The target is the sulfur carrier subunit of molybdopterin synthase from Agrilactobacillus: MIKIKLFAYLQEMVDANEIEVAFANDTPTTADLKQAVAGAYPVVAAYLPPVRLAVDEAFVGEEAVLDITETHEYALIPPVSGG

The starting design is a 64-residue minibinder with two helices: SLSEEQRRVLEEIYRYYDADKRYYKAELRELRRRGASEEERRRLKRLFEDMSKYYKRMIRKAKQ

This is the structural model for those sequences.
């Protein structure tokens, strides 16, 4: 279970500035994280492909492997135009 | 002084931050043009301020 900060239109669509999601494995990729968010919050699913992930205030790529067993800050940062 | 890697990371962050600033200014102008409520304008401002704070933290971290 990890906490993910939301910004811009994601914040509006979910009506929250932070969410929690769970994973079946300890090393999901960024793409896996977006899939978990889409499953938990279907309203944002169509808007997630262009969204960027930041881990500990640094952008990471789609294939980056995340170590969710360590404490990290996660943020989903959408492009300004929404898409 | 900044390394080449640090400069590339900062350029990426500023590219997004500058795009967000341009979007906010345009959207605020549109809200004013159509007579949007004070509450609607404050909500847009708060969203932009939250994003701005996060970009500033990313910039500080990238310079370390």
């Amino acid at each position: 279970m990890i906490k993910i900060k939301l910004f811009a239109y994601l914040q509006e669509m979910v009506d929250a500035n932070e969410i929690e999601v769970a994973f079946a494995n300890d090393t999901p990729t960024t793409a896996d994280l977006k899939q978990a968010v889409a499953g938990a919050y279907p309203v944002v699913a169509a808007y997630l492909p262009p969204v960027r992930l930041a881990v500990d205030e640094a952008f990471v790529g789609e294939e980056a492997v995340l170590d969710i067993t360590e404490t990290h800050e996660y943020a989903l940062i959408p492009p300004v135009s929404g898409g | 002084s900044l390394s080449e890697e640090q400069r590339r990371v900062l350029e990426e962050i500023y590219r997004y931050y500058d795009a967000d600033k341009r979007y906010y200014k345009a959207e605020l102008r549109e809200l004013r043009r159509r007579g949007a409520s004070e509450e609607e304008r404050r909500r847009l401002k708060r969203l932009f301020e939250d994003m701005s704070k996060y970009y500033k933290r990313m910039i500080r971290k990238a310079k370390q």

The site combines a hydrophobic surface, including the target's Phe7, Phe59, Ile77 and Val80, with charged residues such as its Glu12, Arg52 and Glu57. All structures and outcomes here are computed, and none comes from an experiment.

Replacements always refer to the binder, and target residues are marked as such. Each variant is built on and compared with the incumbent, the best design so far.

## Positions 12, 57 and 61

Glu12→Lys + Arg57→Glu + Lys61→Arg is predicted to be very harmful, and the variant has no reliable pose. Arg57 formed a salt bridge with the target's Glu57, so a glutamate there probably brings repulsion, though the other replacements may contribute.

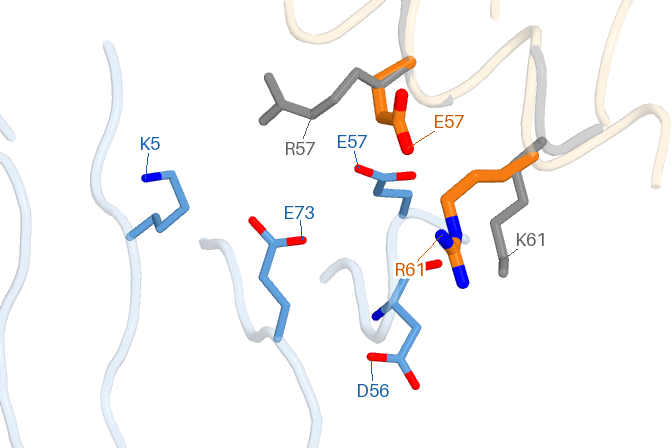
Arg57→Glu and Lys61→Arg, overlaid on the earlier pose near the target's Asp56 and Glu57, with old side chains gray, new ones orange and target residues blue. Only one of the repeated predictions is pictured each time, with dashes for its possible hydrogen bonds; some don't hold up in repeat predictions, and the text doesn't count them.

## Valine at 54

Tyr54→Val is expected to reduce affinity. The tyrosine, on the second helix, lies against the target's Phe7, Ala54, Glu57, Ala75 and Ile77. Valine is probably too short to span that patch, and the binding mode becomes uncertain.

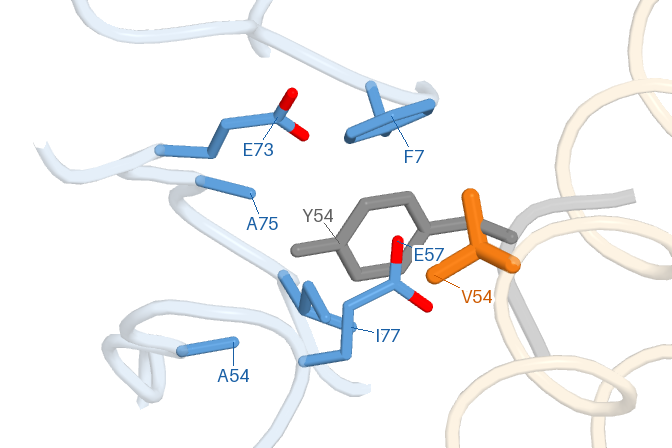
Tyr54→Val beside the target's Phe7, Ala75 and Ile77.

## Positions 12, 43 and 54

With Glu12→Leu + Arg43→Trp + Tyr54→Ile, predicted binding is sharply reduced. No dependable pose emerges. The variant gives up both the ring at 54 and Arg43's salt bridge to the target's Glu12, and either could matter.

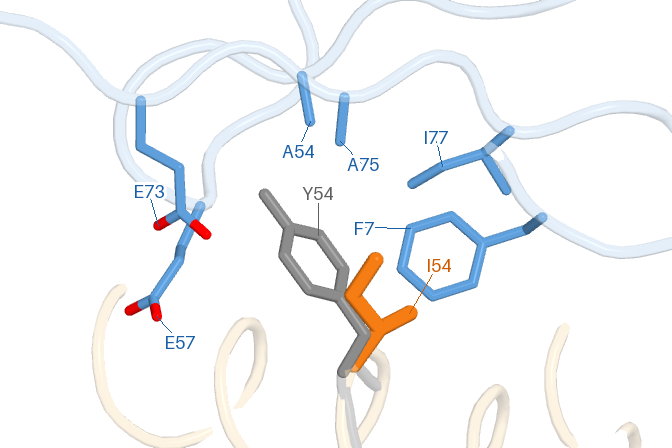
Tyr54→Ile, overlaid on the earlier pose near the target's Phe7 and Ile77.

## Positions 47, 50 and 61

Leu47→Val + Asp50→Ser + Lys61→Arg is predicted to be harmful. Leu47 rested against the target's Gln11 and Glu12, Asp50 only grazed the site, and Lys61 met the target's Asp56 and Glu57. The new pose is too uncertain to assign a cause.

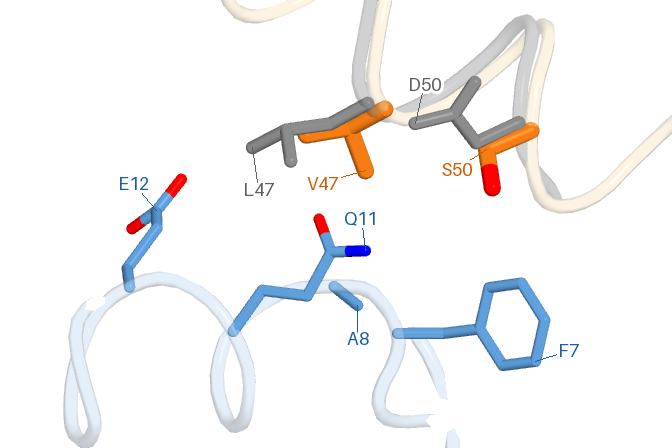
Leu47→Val and Asp50→Ser near the target's Phe7, Gln11 and Glu12.

## Histidine at 13

Ile13→His is expected to reduce affinity. From the first helix, isoleucine leans on the target's Phe59. A polar ring plausibly suits that greasy contact less well, and the model finds no convincing placement.

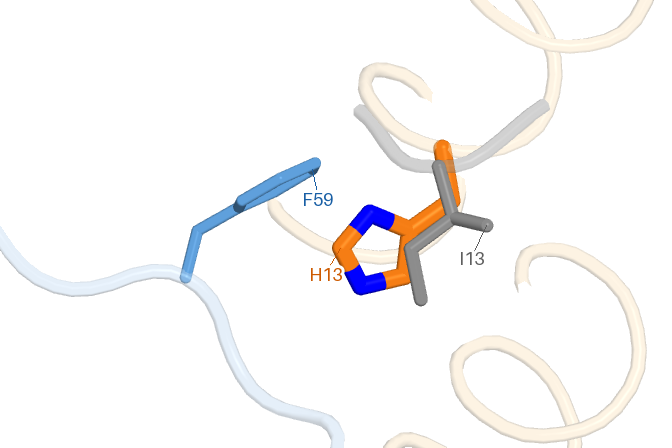
Ile13→His next to the target's Phe59.

## Aspartate at 25

Lys25→Asp is predicted to be helpful, and this variant becomes the incumbent. Neither residue makes lasting contact with the target. Elsewhere, the binder's Glu12 gains a salt bridge to the target's Arg52, and Lys61 a hydrogen bond to the backbone of the target's Asp56. Any effect of the charge reversal appears indirect.

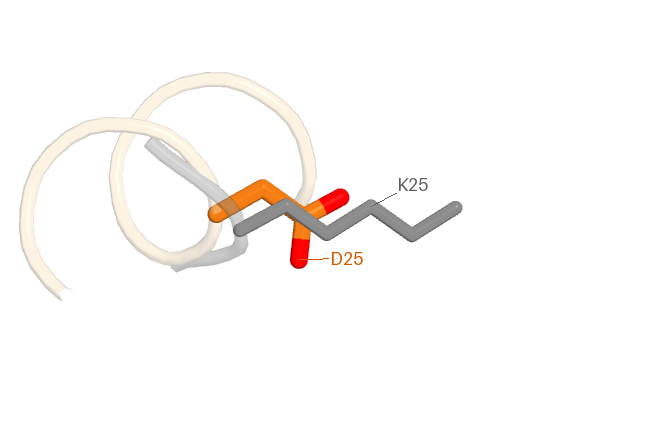
Lys25→Asp, with no target residue close enough to draw.

## Histidine at 23

Tyr23→His is expected to reduce affinity greatly. Both rings touch the target's Val80, so the contacts do not explain the loss.

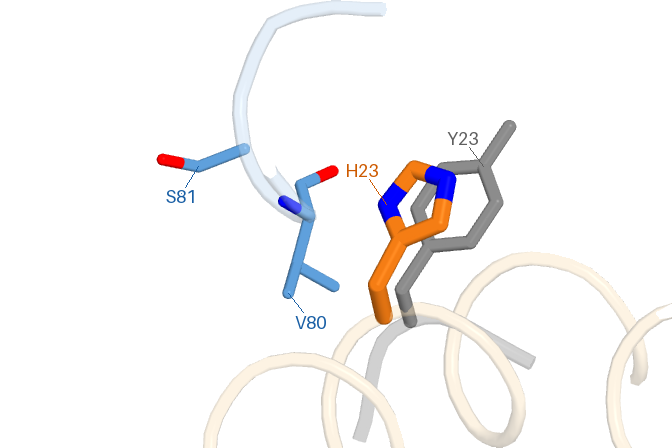
Tyr23→His near the target's Val80 and Ser81.

## Phenylalanine at 54

For Tyr54→Phe, predicted binding is much reduced. The ring keeps its hydrophobic partners but loses the target's Glu57, while Tyr16 picks up the target's Pro78 and Pro79. The missing hydroxyl may matter in this particular arrangement.

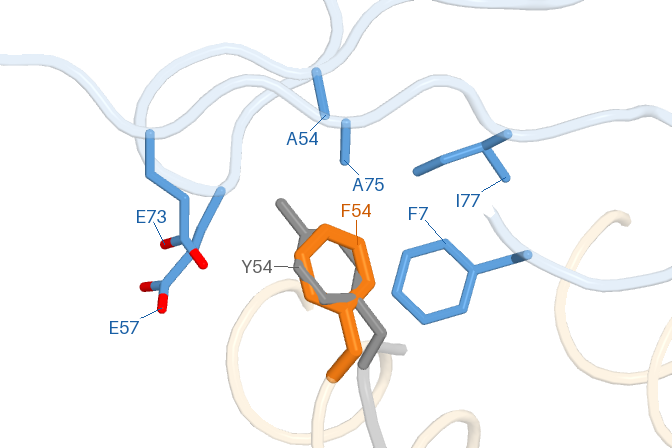
Tyr54→Phe among the target's Phe7, Glu57 and Ile77.

## Tyrosine at 12

Glu12→Tyr is predicted to be very harmful. Contact with the target's Phe59 survives, but the salt bridge to its Arg52 becomes a hydrogen bond. A neutral hydroxyl seems a poor substitute for a carboxylate opposite arginine.

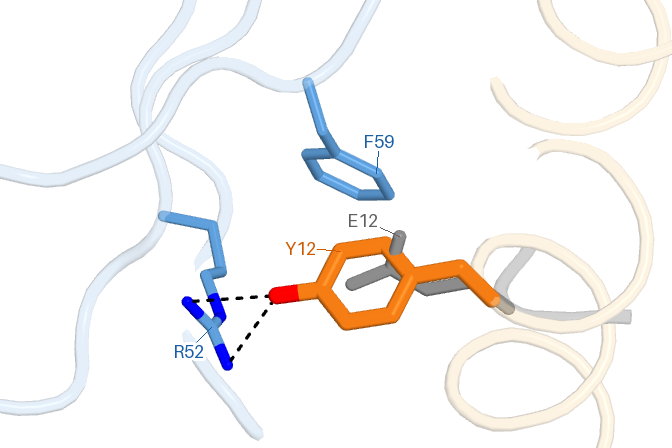
Glu12→Tyr facing the target's Arg52 and Phe59.

## Positions 20, 23 and 47

Asp20→Leu + Tyr23→His + Leu47→Lys is expected to reduce affinity substantially. Lys47 adds a salt bridge to the target's Glu12, but Leu20 only brushes the target's Val80, which aspartate lay against. His23, already costly alone, still touches that valine and may account for the loss.

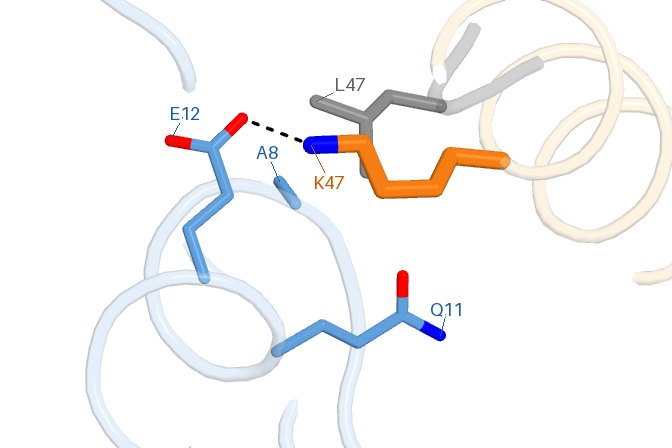
Leu47→Lys near the target's Ala8, Gln11 and Glu12.

## Positions 20, 55 and 58

Predicted binding is strongly reduced by Asp20→Thr + Tyr55→Phe + Met58→Ile. Met58 lay across the target's Glu57, Ala58 and Phe59, where branched isoleucine may fit less easily. Without a trustworthy pose, the three effects cannot be separated.

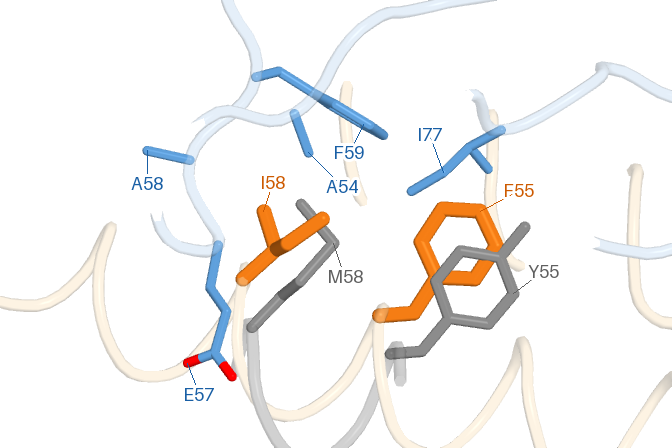
Met58→Ile and Tyr55→Phe near the target's Glu57, Phe59 and Ile77.

## Positions 20, 23 and 51

Asp20→Leu + Tyr23→His + Met51→Gly is expected to enhance affinity, and all three pass into the new incumbent. Leu20 and His23 leave the target's Val80 for its Ala8, with His23 also reaching its Tyr9. Gly51 scarcely meets the target's Phe7, which methionine pressed against, and Tyr16 gains the target's Ile77, Pro78 and Pro79.

The same Leu20 and His23 fared badly alongside Lys47 and Met51. One reading is that removing methionine's bulk lets the binder settle into a position that suits them.

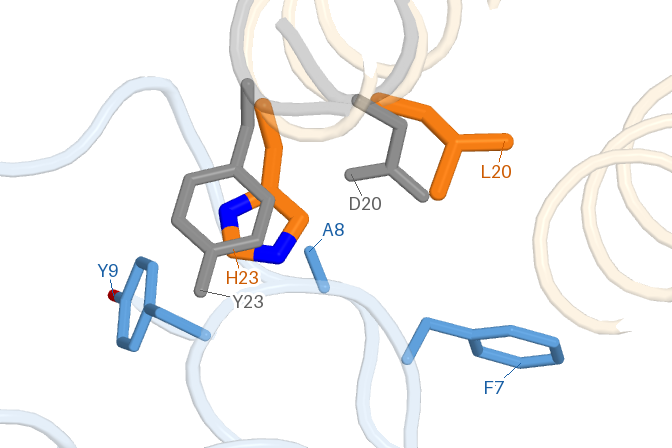
Tyr23→His and Asp20→Leu near the target's Phe7, Ala8 and Tyr9, with the old binder overlaid on the new pose.

## Positions 12, 54 and 55

Glu12→Asp + Tyr54→Ser + Tyr55→Val is predicted to be very harmful, leaving the pose unresolved. In the incumbent, both tyrosines cover the target's Phe7 and Ile77, which small side chains probably cannot do. Aspartate may also fall short of the target's Arg52.

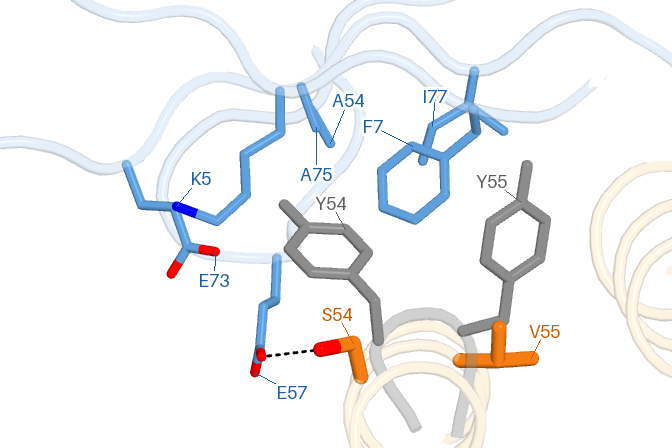
Tyr54→Ser and Tyr55→Val beside the target's Phe7 and Ile77.

## Positions 20, 54 and 61

With Leu20→Asp + Tyr54→Ala + Lys61→Val, predicted binding is greatly reduced, and no clear pose remains. The variant removes leucine's contact with the target's Ala8, the ring at 54, and the amine that bonded to the backbone of the target's Asp56. Any of these could be responsible.

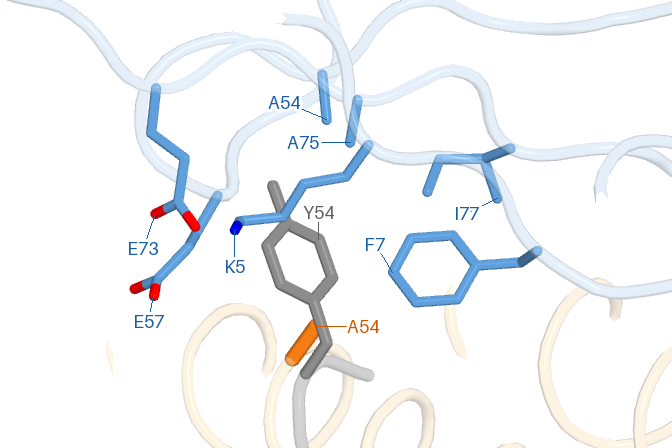
Tyr54→Ala, overlaid on the earlier pose near the target's Phe7, Ala75 and Ile77.

## Positions 16, 47 and 54

Tyr16→Phe + Leu47→Lys + Tyr54→Phe is predicted to be helpful, making this the incumbent. Both phenylalanines keep the tyrosines' partners, which at 54 include the target's Lys5, Glu57 and Glu73. Lys47 turns a marginal contact into a salt bridge with the target's Glu12, while Arg43 loses one with the target's Asp15.

No single replacement can take the credit. Phe54 and Lys47 both appeared in poorer variants, so their value seems to depend on their surroundings.

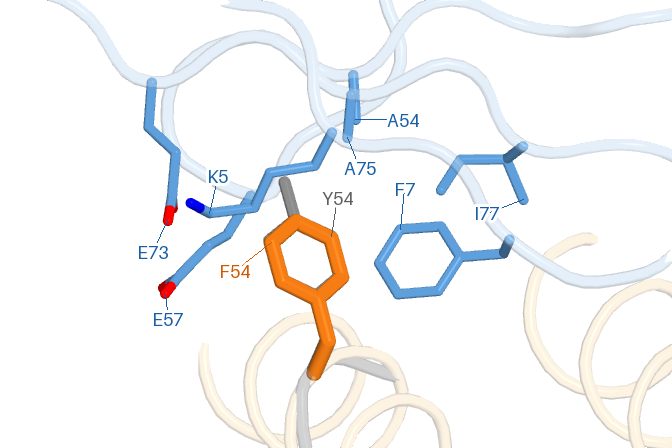
Tyr54→Phe among the target's Lys5, Phe7, Glu57 and Ile77.

## Positions 4, 39 and 50

Glu4→Pro + Glu39→Ala + Asp50→Glu is predicted to be harmless but no improvement, so the incumbent stays. None of these positions engages the target steadily, before or after.

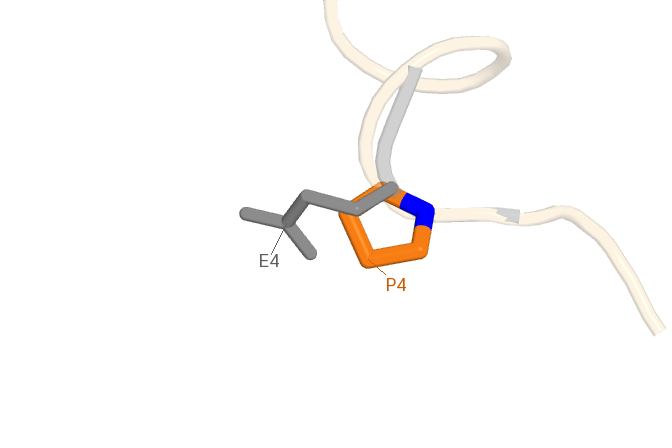
Glu4→Pro, with no target residue within drawing range.

## Positions 4, 15 and 36

Glu4→Pro + Arg15→Asn + Ala36→Gly leaves predicted binding essentially unchanged, and is not kept. These first-helix and loop positions also lack stable target contacts, which probably explains their tolerance.

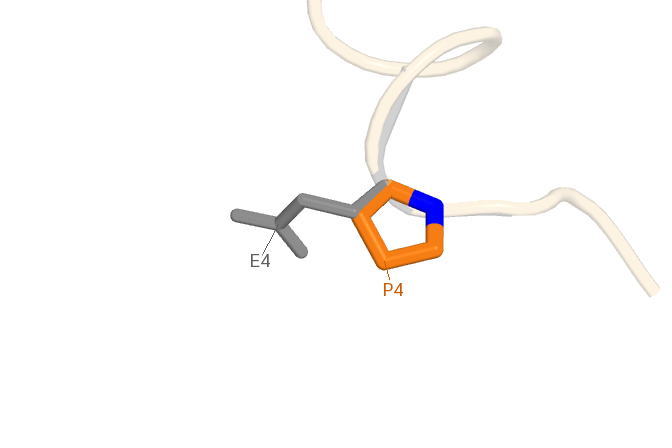
Glu4→Pro in this variant, with no target residue nearby.

## Positions 12, 55 and 57

Glu12→Met + Tyr55→Phe + Arg57→Asn is expected to reduce affinity sharply. Met12 keeps the target's Phe59 but loses the salt bridge to its Arg52, and Phe55 loses the target's Phe7. Asn57 offers the target's Glu57 a hydrogen bond in place of a salt bridge. Lys61 now pairs with that glutamate, apparently without making up the difference.

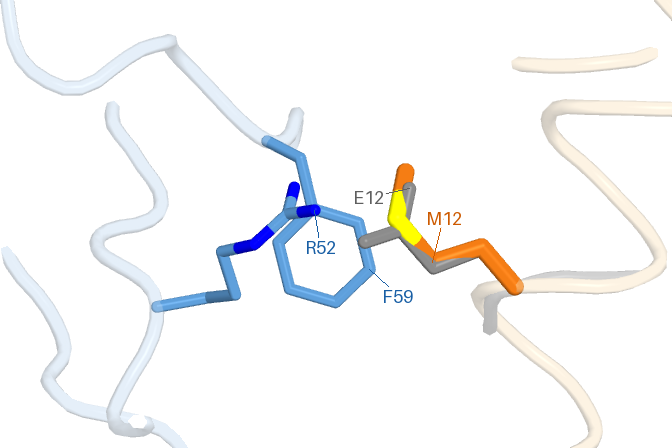
Glu12→Met beside the target's Arg52 and Phe59.

## The overall best

The best design carries Tyr16→Phe + Asp20→Leu + Tyr23→His + Lys25→Asp + Leu47→Lys + Met51→Gly + Tyr54→Phe. Its predicted binding is greatly improved over the start, and its interface is modelled with confidence.

Its sequence is: SLSEEQRRVLEEIYRFYDALKRHYDAELRELRRRGASEEERRRLKRKFEDGSKFYKRMIRKAKQ

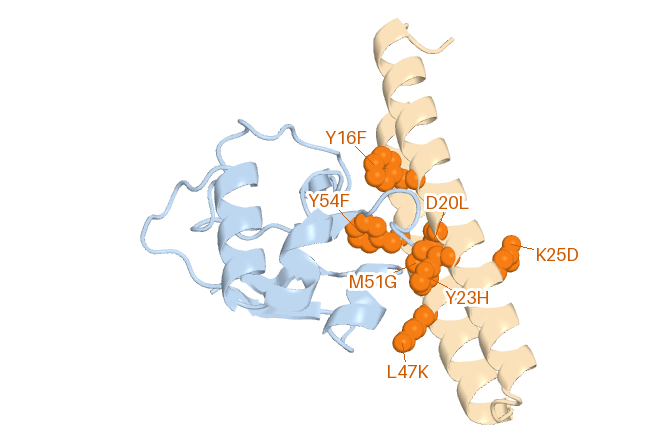
The final complex, with the target pale blue, the binder pale orange and side chains that differ from the start as orange spheres.

## What this target wants

The predictions favor an aromatic ring at binder position 54, over the target's Phe7, Ala75 and Ile77, with Tyr55 and Met58 alongside. On the first helix, Ile13 and an aromatic residue at 16 cover the target's Phe59. Leu20 and His23 are favored near the target's Ala8, but only in designs that also have Gly51.

Around this core, the favored designs match charges: the binder's Glu12 with the target's Arg52, Lys47 with the target's Glu12, and Arg57 with the target's Glu57. Lys61 adds a hydrogen bond to the target's backbone.

The predictions argue against non-aromatic residues at 54, histidine at 13, and giving up Glu12 or Arg57, though much of that evidence comes from combined replacements. They also caution against judging a replacement in only one setting, since His23 and Phe54 are each predicted to be very harmful alone, yet both belong to the best design.